Client: The target is the TFIIS N-terminal domain-containing protein from Eurotiomycetidae: MADAEIEDMRKRMTHAAQMDAINRREGKPAMHKLKMLPEVVSLLNRNQYVNSLVDPEINLLEAVKFFLEPLDDGSLPAYNIQRDLLTALGKLPINKETLIASGIGKVVVFYTRSKRPEPGIKRMAERLLAEWTRPILQRSDDYSKRVYQEAEFDPTYGPPFSFALS

The starting minibinder is: MTEKQKKARKLFLEYLKEKGIDTEMFARVLDEVAEDDGKSEEEVIEEMVKTFDLVAAFAGTDTKEEVEKVLKKLE

Co-folded model of the target and the binder:
């Protein structure tokens, strides 16, 4: 039921991203992702589907990664795509298996390091990255020790309100 | 990009490729980091290491020993 609907959305999103990549190479407007964005956001906000939305086997978030990736010429997807999808990602209970299967963490790292995103988008990506790296870096803490050691005593601490960020 | 930075970039990308991890996005990130006008060679390399560790962690790979090996090779 939910799984079949989400698998269908993943395939349609992947196709839309492929068509936009083709259009950009041909110098045409890349509008396929933007046109289906409301439908994608509506699905991502369905609380009843939350377990299937983050299921690494269905891997819907791989298609979200494709929506967020810069195009071959380095241009970013439309601002609304960036804002709406990063917002939706912040509401999902994304775990390590989901991150690894989807690769979504890599594209979020890009948004935090690139000069291209607007400052508000960059801040959204930085919040996501901080939330996602905390559990991952606890297993691999040796390298980040200098920075995160000091952050452990930072009074701004992690989850001020999104307690159950799931 | 300095020769030291190019070497670091090459070594990190080779490692990820050997692990079967897609390197295209990471290469773009490293290029963006290196283009930051206000950073020294060492600051850029530090950012490359932080970025590499995060990307590899998201791929489920422990990078502690590889970072140490790369940094030693850059000396």
């Amino acid at each position: 039921m939910a799984d079949a609907e989400i698998e269908d959305m993943r395939k349609r999103m992947t196709h839309a991203a492929q068509m936009d990549a083709i259009n950009r190479r041909e110098g045409k407007p890349a509008m396929h992702k933007l046109k289906m964005l409301p439908e994608v956001v509506s699905l991502l906000n369905r609380n009843q589907y939350v377990n299937s939305l983050v299921d690494p086997e269905i891997n819907l978030l791989e298609a979200v990664k494709f929506f967020l990736e810069p195009l071959d010429d380095g241009s970013l997807p439309a601002y609304n795509i960036q804002r709406d999808l990063l917002t939706a990602l912040g509401k999902l209970p994304i775990n390590k298996e989901t991150l690894i299967a989807s690769g979504i963490g890599k594209v979020v790292v890009f948004y935090t390091r690139s000069k291209r995103p607007e400052p508000g988008i960059k801040r959204m990506a930085e919040r996501l990255l901080a939330e996602w790296t905390r559990p991952i870096l606890q297993r691999s803490d040796d390298y980040s020790k200098r920075v995160y050691q000091e952050a452990e005593f930072d009074p701004t601490y992690g989850p001020p309100f999104s307690f159950a960020l799931s | 990009m300095t020769e030291k930075q190019k070497k670091a970039r090459k070594l990190f990308l080779e490692y990820l490729k050997e692990k079967g991890i897609d390197t295209e996005m990471f290469a773009r990130v490293l290029d963006e980091v290196a283009e930051d006008d206000g950073k020294s060679e060492e600051e850029v390399i530090e950012e490359m290491v932080k970025t590499f560790d995060l990307v590899a962690a998201f791929a489920g790979t422990d990078t502690k020993e590889e970072v140490e090996k790369v940094l030693k090779k850059l000396e």

Consultant: All the structures and effects I describe are a model's predictions, plausible but never measured.

Client: Tighter or looser binding after Lys50→Arg and Phe58→Gln?

Consultant: Far looser, by prediction, with no reliable pose left. Binder Lys50 only grazes the target, but Phe58 nestles among target Leu99, Gly105, Val109, Leu129, Trp132, Thr133 and Ile136. Polar glutamine probably suits that greasy pocket poorly, though this pair doesn't isolate it. The starting design remains the parent.

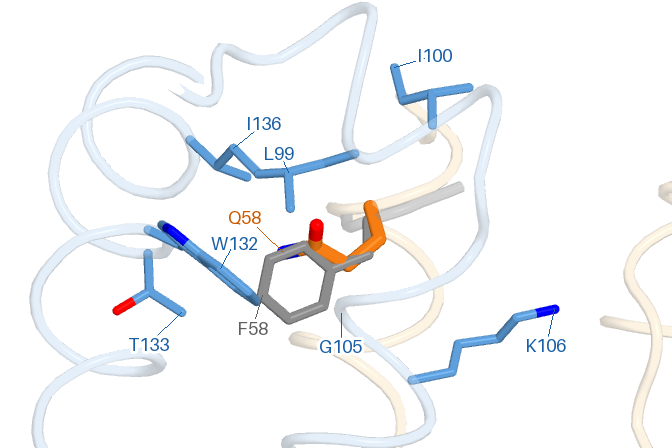
Phe58→Gln laid onto the earlier pose near target Leu99, Gly105 and Trp132, with the old side chain gray, the new one orange and target residues blue. Here and below, any dashes link polar atoms that lie close in one sampled model; the description keeps to bonds found in a majority of the models.

Client: Say whether Thr51→Glu raises binding.

Consultant: It doesn't; predicted binding falls sharply, and the model cannot place the binder with confidence. Binder Thr51 hydrogen-bonds to target Arg113. Glutamate could in principle pair with arginine, but may be too long or too costly to bury here.

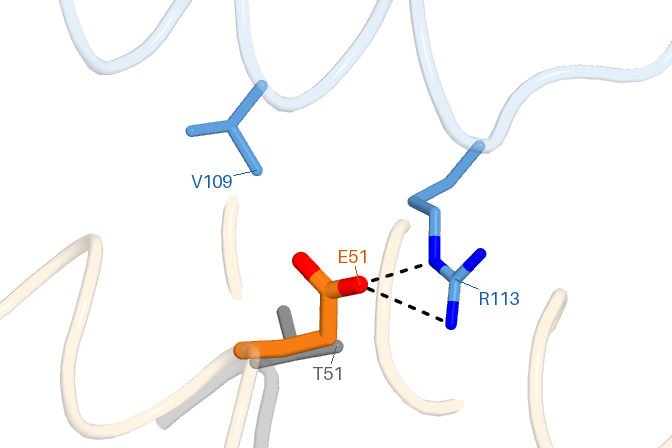
Thr51→Glu beside target Val109 and Arg113.

Client: Do Val55→Gln and Ala59→Ser leave binding unchanged?

Consultant: No, predicted binding goes up. Binder Gln55 keeps valine's packing against target Lys106 and adds a hydrogen bond to its backbone. Ala59 only brushed target Ile100, whereas Ser59 also hydrogen-bonds to Lys106. Binder Leu54 gains contact with target Val109 too. Either new bond could contribute, and this variant becomes the parent.

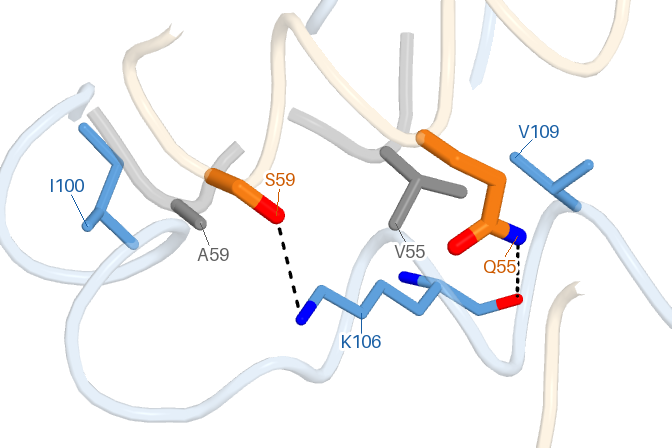
Val55→Gln and Ala59→Ser with target Ile100, Lys106 and Val109.

Client: How would Thr61→Val change the interaction?

Consultant: It would strengthen it, the model suggests, so Val61 is carried forward. Neither side chain at this loop position holds a target contact. The pose shifts and binder Leu54 and Phe58 leave target Thr133, which doesn't explain the gain.

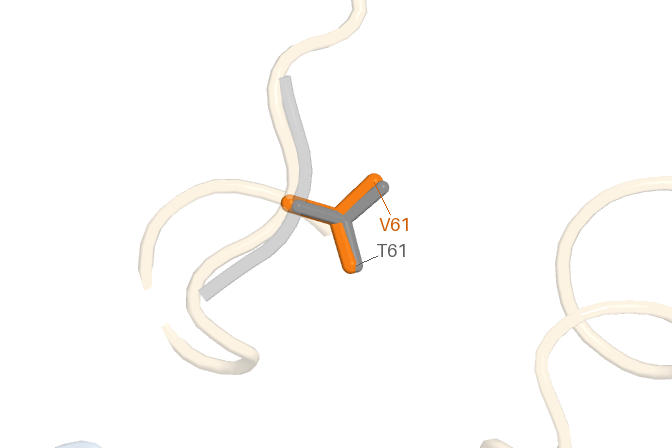
Thr61→Val, with the old binder laid onto the new pose and no target residue close enough to draw.

Client: Would you expect Glu24→Arg and Asp37→Pro to help the binder engage?

Consultant: No, predicted engagement is about the same, so the parent stays. Arg24 removes a like-charge pairing with target Asp72 but hardly reaches it, and position 37 makes no lasting contact. As the pose moves, binder Phe58 gains target Trp132, while binder Arg28 loses its hydrogen bonds to the backbone of target Pro70 and Leu71. These effects may cancel.

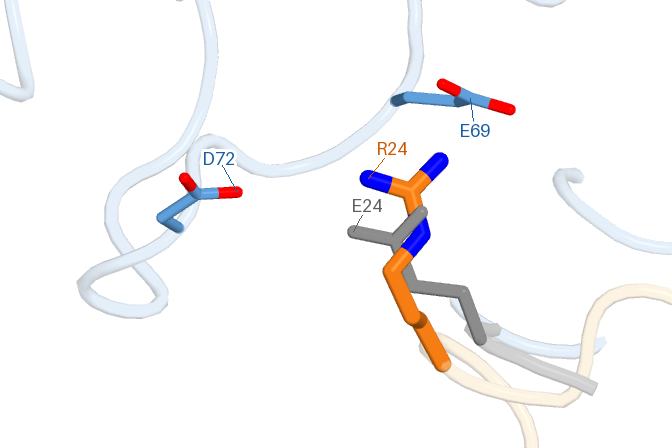
Glu24→Arg near target Glu69 and Asp72.

Client: Tighter or looser after Phe58→His?

Consultant: Much looser, as modelled. Histidine occupies the same pocket and hydrogen-bonds to target Thr133, but loses target Val109. The pose shifts, breaking the bond from binder Ser59 to target Lys106. As with glutamine, I infer that a polar group is a poor substitute for the larger hydrophobic ring.

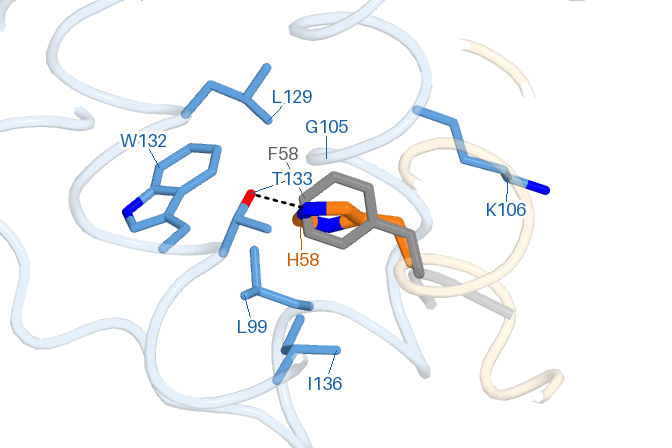
Phe58→His among target Leu99, Gly105, Leu129, Trp132 and Thr133.

Client: Say whether Lys17→Arg and Glu66→Ala raise binding.

Consultant: They do in the prediction, making this the new parent. Neither position has a steady target contact before or after. The binder resettles and its Val29 meets target Val109, so any benefit looks indirect.

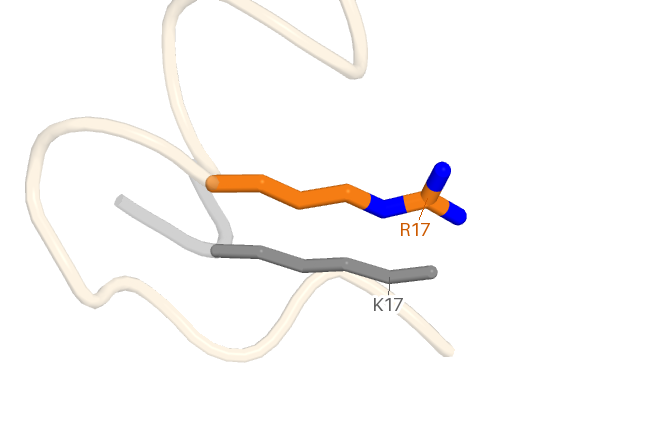
Lys17→Arg, with no target residue close enough to draw.

Client: Do Met25→Arg and Ala57→Phe leave binding unchanged?

Consultant: No, computed binding goes down. Binder Met25 lies against target Pro70, Val107 and Phe110. Arginine forms a salt bridge with target Glu69, but gives up Pro70 and approaches the positive target Lys65. Phe57 reaches target Lys96, Thr133 and Ile136, where alanine made almost no contact. The pose shifts and binder Arg28 and Val29 lose packing, which may outweigh the additions.

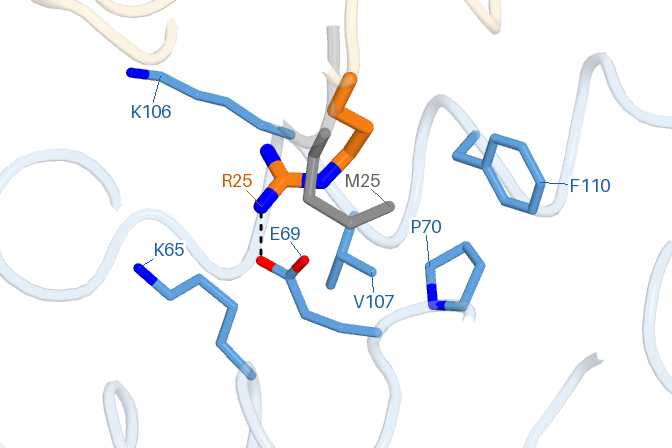
Met25→Arg among target Lys65, Glu69, Pro70, Val107 and Phe110.

Client: How would Val33→Thr and Leu54→Val change the interaction?

Consultant: They are predicted to weaken it greatly, leaving no dependable pose. Binder Val33 rests on target Arg113, and Leu54 on target Val109, Leu129 and Phe163. Threonine adds polarity, while valine has less reach than leucine and favors helices less. Either could be responsible.

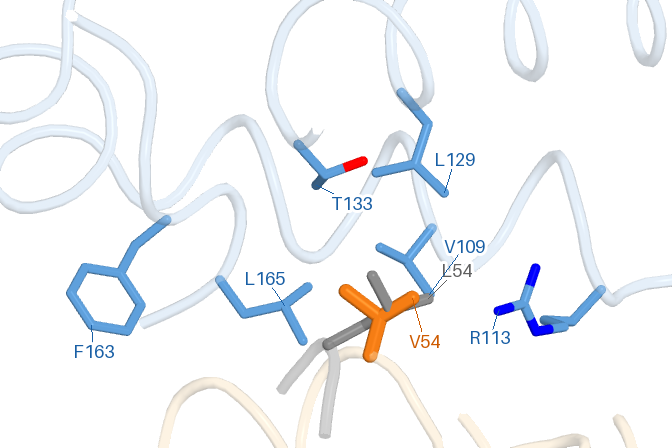
Leu54→Val near target Val109, Leu129 and Phe163.

Client: Would you expect Gln5→Glu and Glu24→Arg to help?

Consultant: Yes, they should help, and both enter the parent. Neither position steadily touches the target, yet binder Val49 gains target Tyr143, Lys50 gains target Ser140, and Asp53 forms a salt bridge with target Arg139. How the swaps bring that about is unclear, and Arg24 was earlier part of a neutral pair.

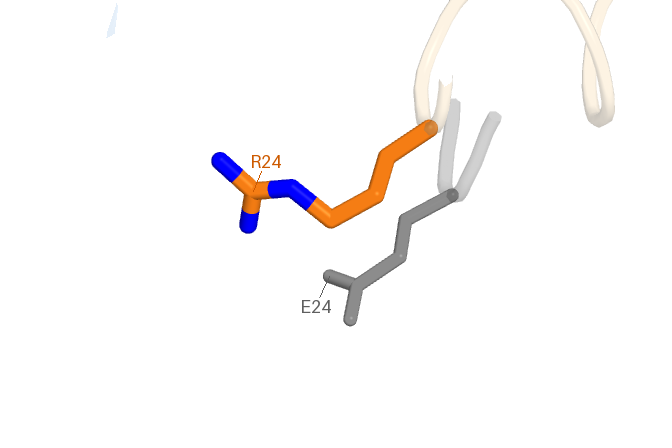
Glu24→Arg, with no target residue near enough to show.

Client: Tighter or looser after Lys50→Met and Lys64→Leu?

Consultant: Looser, the model predicts. Binder Met50 drops lysine's contact with target Ser140, while Leu64 newly meets target Tyr143. The pose shifts and two salt bridges go, binder Glu47 to target Arg113 and binder Asp53 to target Arg139. That seems a poor exchange for the hydrophobic contact.

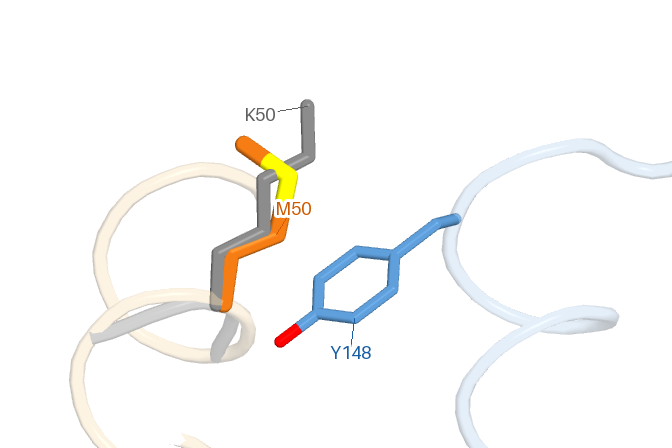
Lys50→Met near target Tyr148, with the old binder laid onto the new pose.

Client: Say whether Asp22→His and Glu43→Arg raise binding.

Consultant: They don't; they lower predicted binding greatly. Binder Asp22 only skims target Lys106, and Glu43 and both replacements have no stable contact. Still, binder Glu47 loses target Arg113, and Val29 and Val49 lose packing. Removing two negative charges may matter against this lysine- and arginine-rich surface, but the direct contacts don't explain so large a fall.

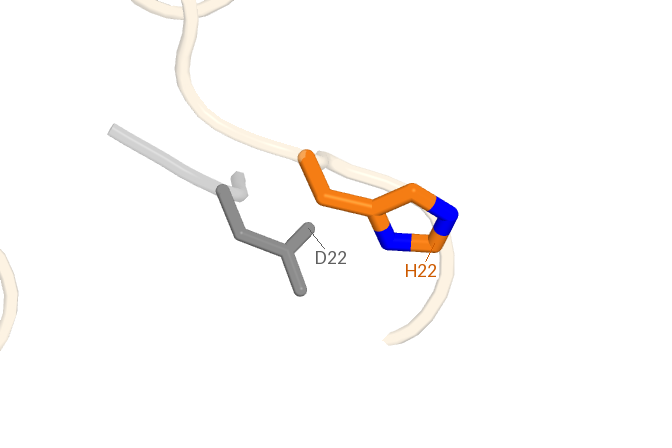
Asp22→His, with no target residue close enough to draw.

Client: Do Met25→Phe and Leu54→Tyr leave binding unchanged?

Consultant: No, modelled binding drops steeply. Binder Phe25 keeps target Pro70 and Val107 but loses Phe110. Tyr54 keeps target Val109, Leu129 and Thr133, trading Ile136 for Leu137. The salt bridge from binder Asp53 also goes. A rigid ring may fit position 25 less well than flexible methionine, though this variant can't separate the swaps.

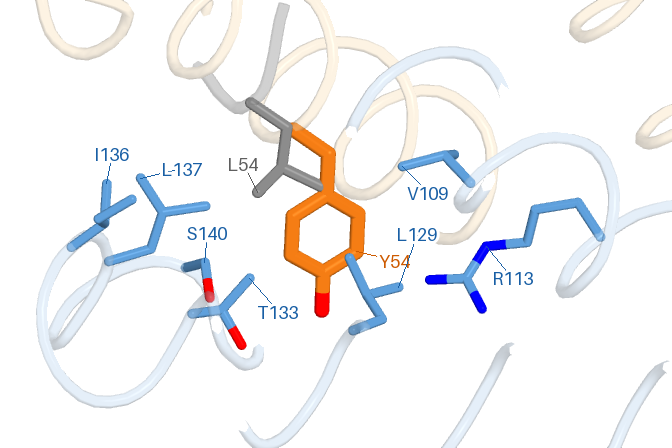
Leu54→Tyr among target Val109, Leu129, Thr133 and Leu137.

Client: How would Met25→Trp, Glu32→Ala and Ser59→Thr change the interaction?

Consultant: They would weaken it considerably, by prediction. Binder Trp25 keeps methionine's partners and adds target Glu69. But Ala32 scarcely reaches target Ser114, which glutamate lay against, and Thr59 loses serine's hydrogen bond to target Lys106. Binder Arg28 also leaves target Pro70, perhaps crowded by tryptophan. Any of the three could contribute.

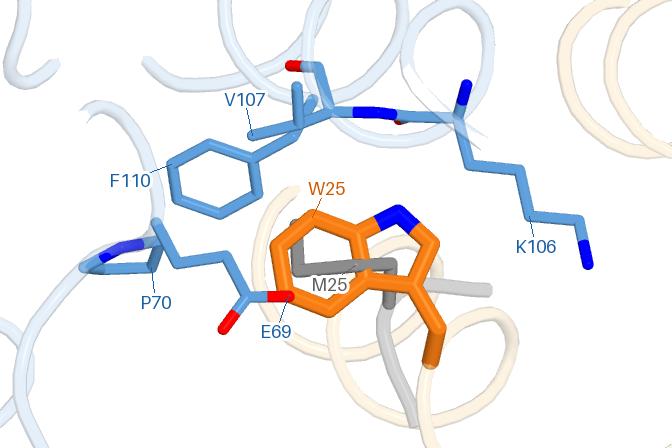
Met25→Trp with target Glu69, Pro70, Val107 and Phe110.

Client: Would you expect Gln55→Arg and Val67→Ala to help?

Consultant: No, they should hinder engagement badly. Binder Arg55 lies against target Lys106 as glutamine did, but now two positive charges meet. Ala67 loses valine's contact with target Tyr143, and binder Val49 leaves it too. Repulsion and lost packing are both plausible causes.

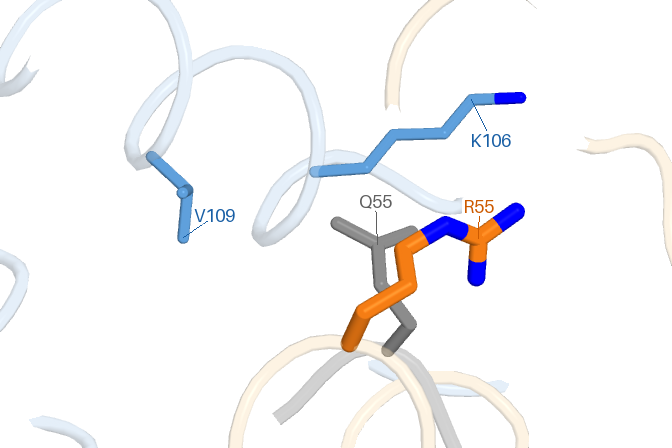
Gln55→Arg beside target Lys106 and Val109.

Client: Tighter or looser after Arg28→Met, Asp53→Ala and Gln55→Met?

Consultant: Tighter in the model, so this becomes the parent. Binder Met28 keeps the packing on target Pro70 and Phe110, while giving up arginine's backbone hydrogen bonds and its salt bridge to target Asp72. Ala53 loses target Arg139. Met55 contacts target Val109 as well as Lys106. In the shifted pose, binder Arg24 takes over hydrogen bonding to the Pro70 backbone. Hydrophobic fit may matter more here than those salt bridges, though no single swap can be credited.

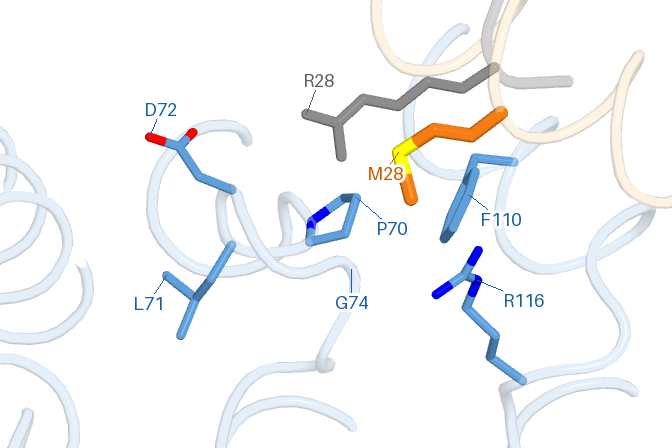
Arg28→Met near target Pro70, Leu71, Asp72 and Phe110.

Client: Say whether Glu32→Lys and Leu54→Tyr raise binding.

Consultant: They don't; predicted binding falls. Binder Glu32 hydrogen-bonds to target Ser114 and the Lys115 backbone, and forms a salt bridge with target Arg116. Lysine loses all of that, lying against target Phe110 and Arg113 with its charge near Arg116. Tyr54 keeps target Val109 and Leu129 and adds Thr133. I suspect the charge reversal.

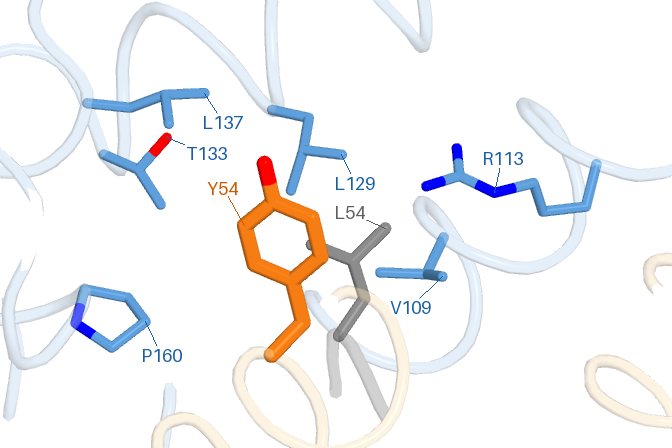
Leu54→Tyr with target Val109, Arg113, Leu129 and Thr133.

Client: Does Leu54→Tyr alone leave binding unchanged?

Consultant: Yes, essentially unchanged in the prediction, so the parent keeps leucine. The pose shifts, but either side chain rests on target Val109 and Leu129. That points to binder Lys32 for the previous loss. It also casts suspicion on Phe25 in the earlier pair, although that parent was different.

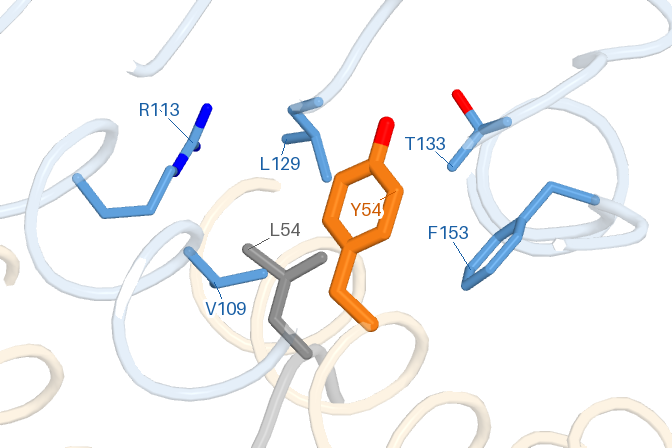
Leu54→Tyr near target Val109, Leu129 and Phe153.

Client: Which design is best overall?

Consultant: The variant that introduced Met28, Ala53 and Met55. It also carries Glu5, Arg17, Arg24, Ser59, Val61 and Ala66, has a confidently modelled interface, and is predicted to bind far better than the start. Its sequence is: MTEKEKKARKLFLEYLREKGIDTRMFAMVLDEVAEDDGKSEEEVIEEMVKTFALMAAFSGVDTKEAVEKVLKKLE

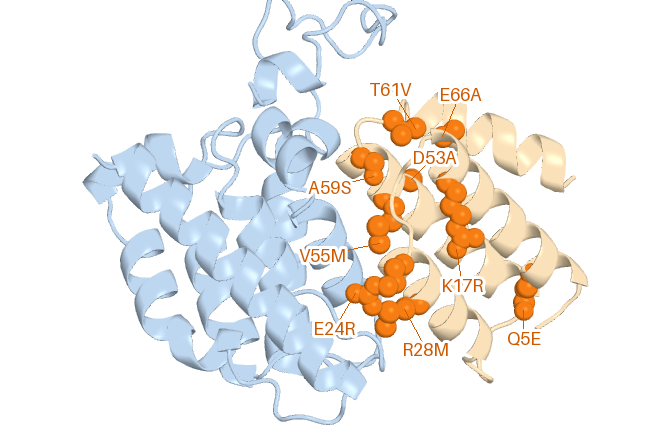
The whole final complex, with the target pale blue, the binder pale orange and side chains that differ from the start as orange spheres.

Client: What does this target want from a binder?

Consultant: The predictions favor a hydrophobic center built from the binder's second and third helices. Phe58 fills the pocket of target Leu99, Gly105, Val109, Leu129 and Trp132. Beside it, position 54 takes leucine or tyrosine, and 55 suits an uncharged side chain such as methionine against target Lys106 and Val109. Flexible methionines at 25 and 28, together with Val29, cover the patch around target Pro70 and Phe110.

At the rim, they favor binder Glu32 facing target Ser114, Lys115 and Arg116, binder Glu47 paired with target Arg113, and binder Arg24 reaching the backbone of target Pro70.

They argue against polar replacements at binder position 58, glutamate at 51 and lysine at 32. Less certainly, since these came with other swaps, they disfavor arginine at 55, rings or arginine at 25, Thr33 with Val54, and removing the acids at 22 and 43.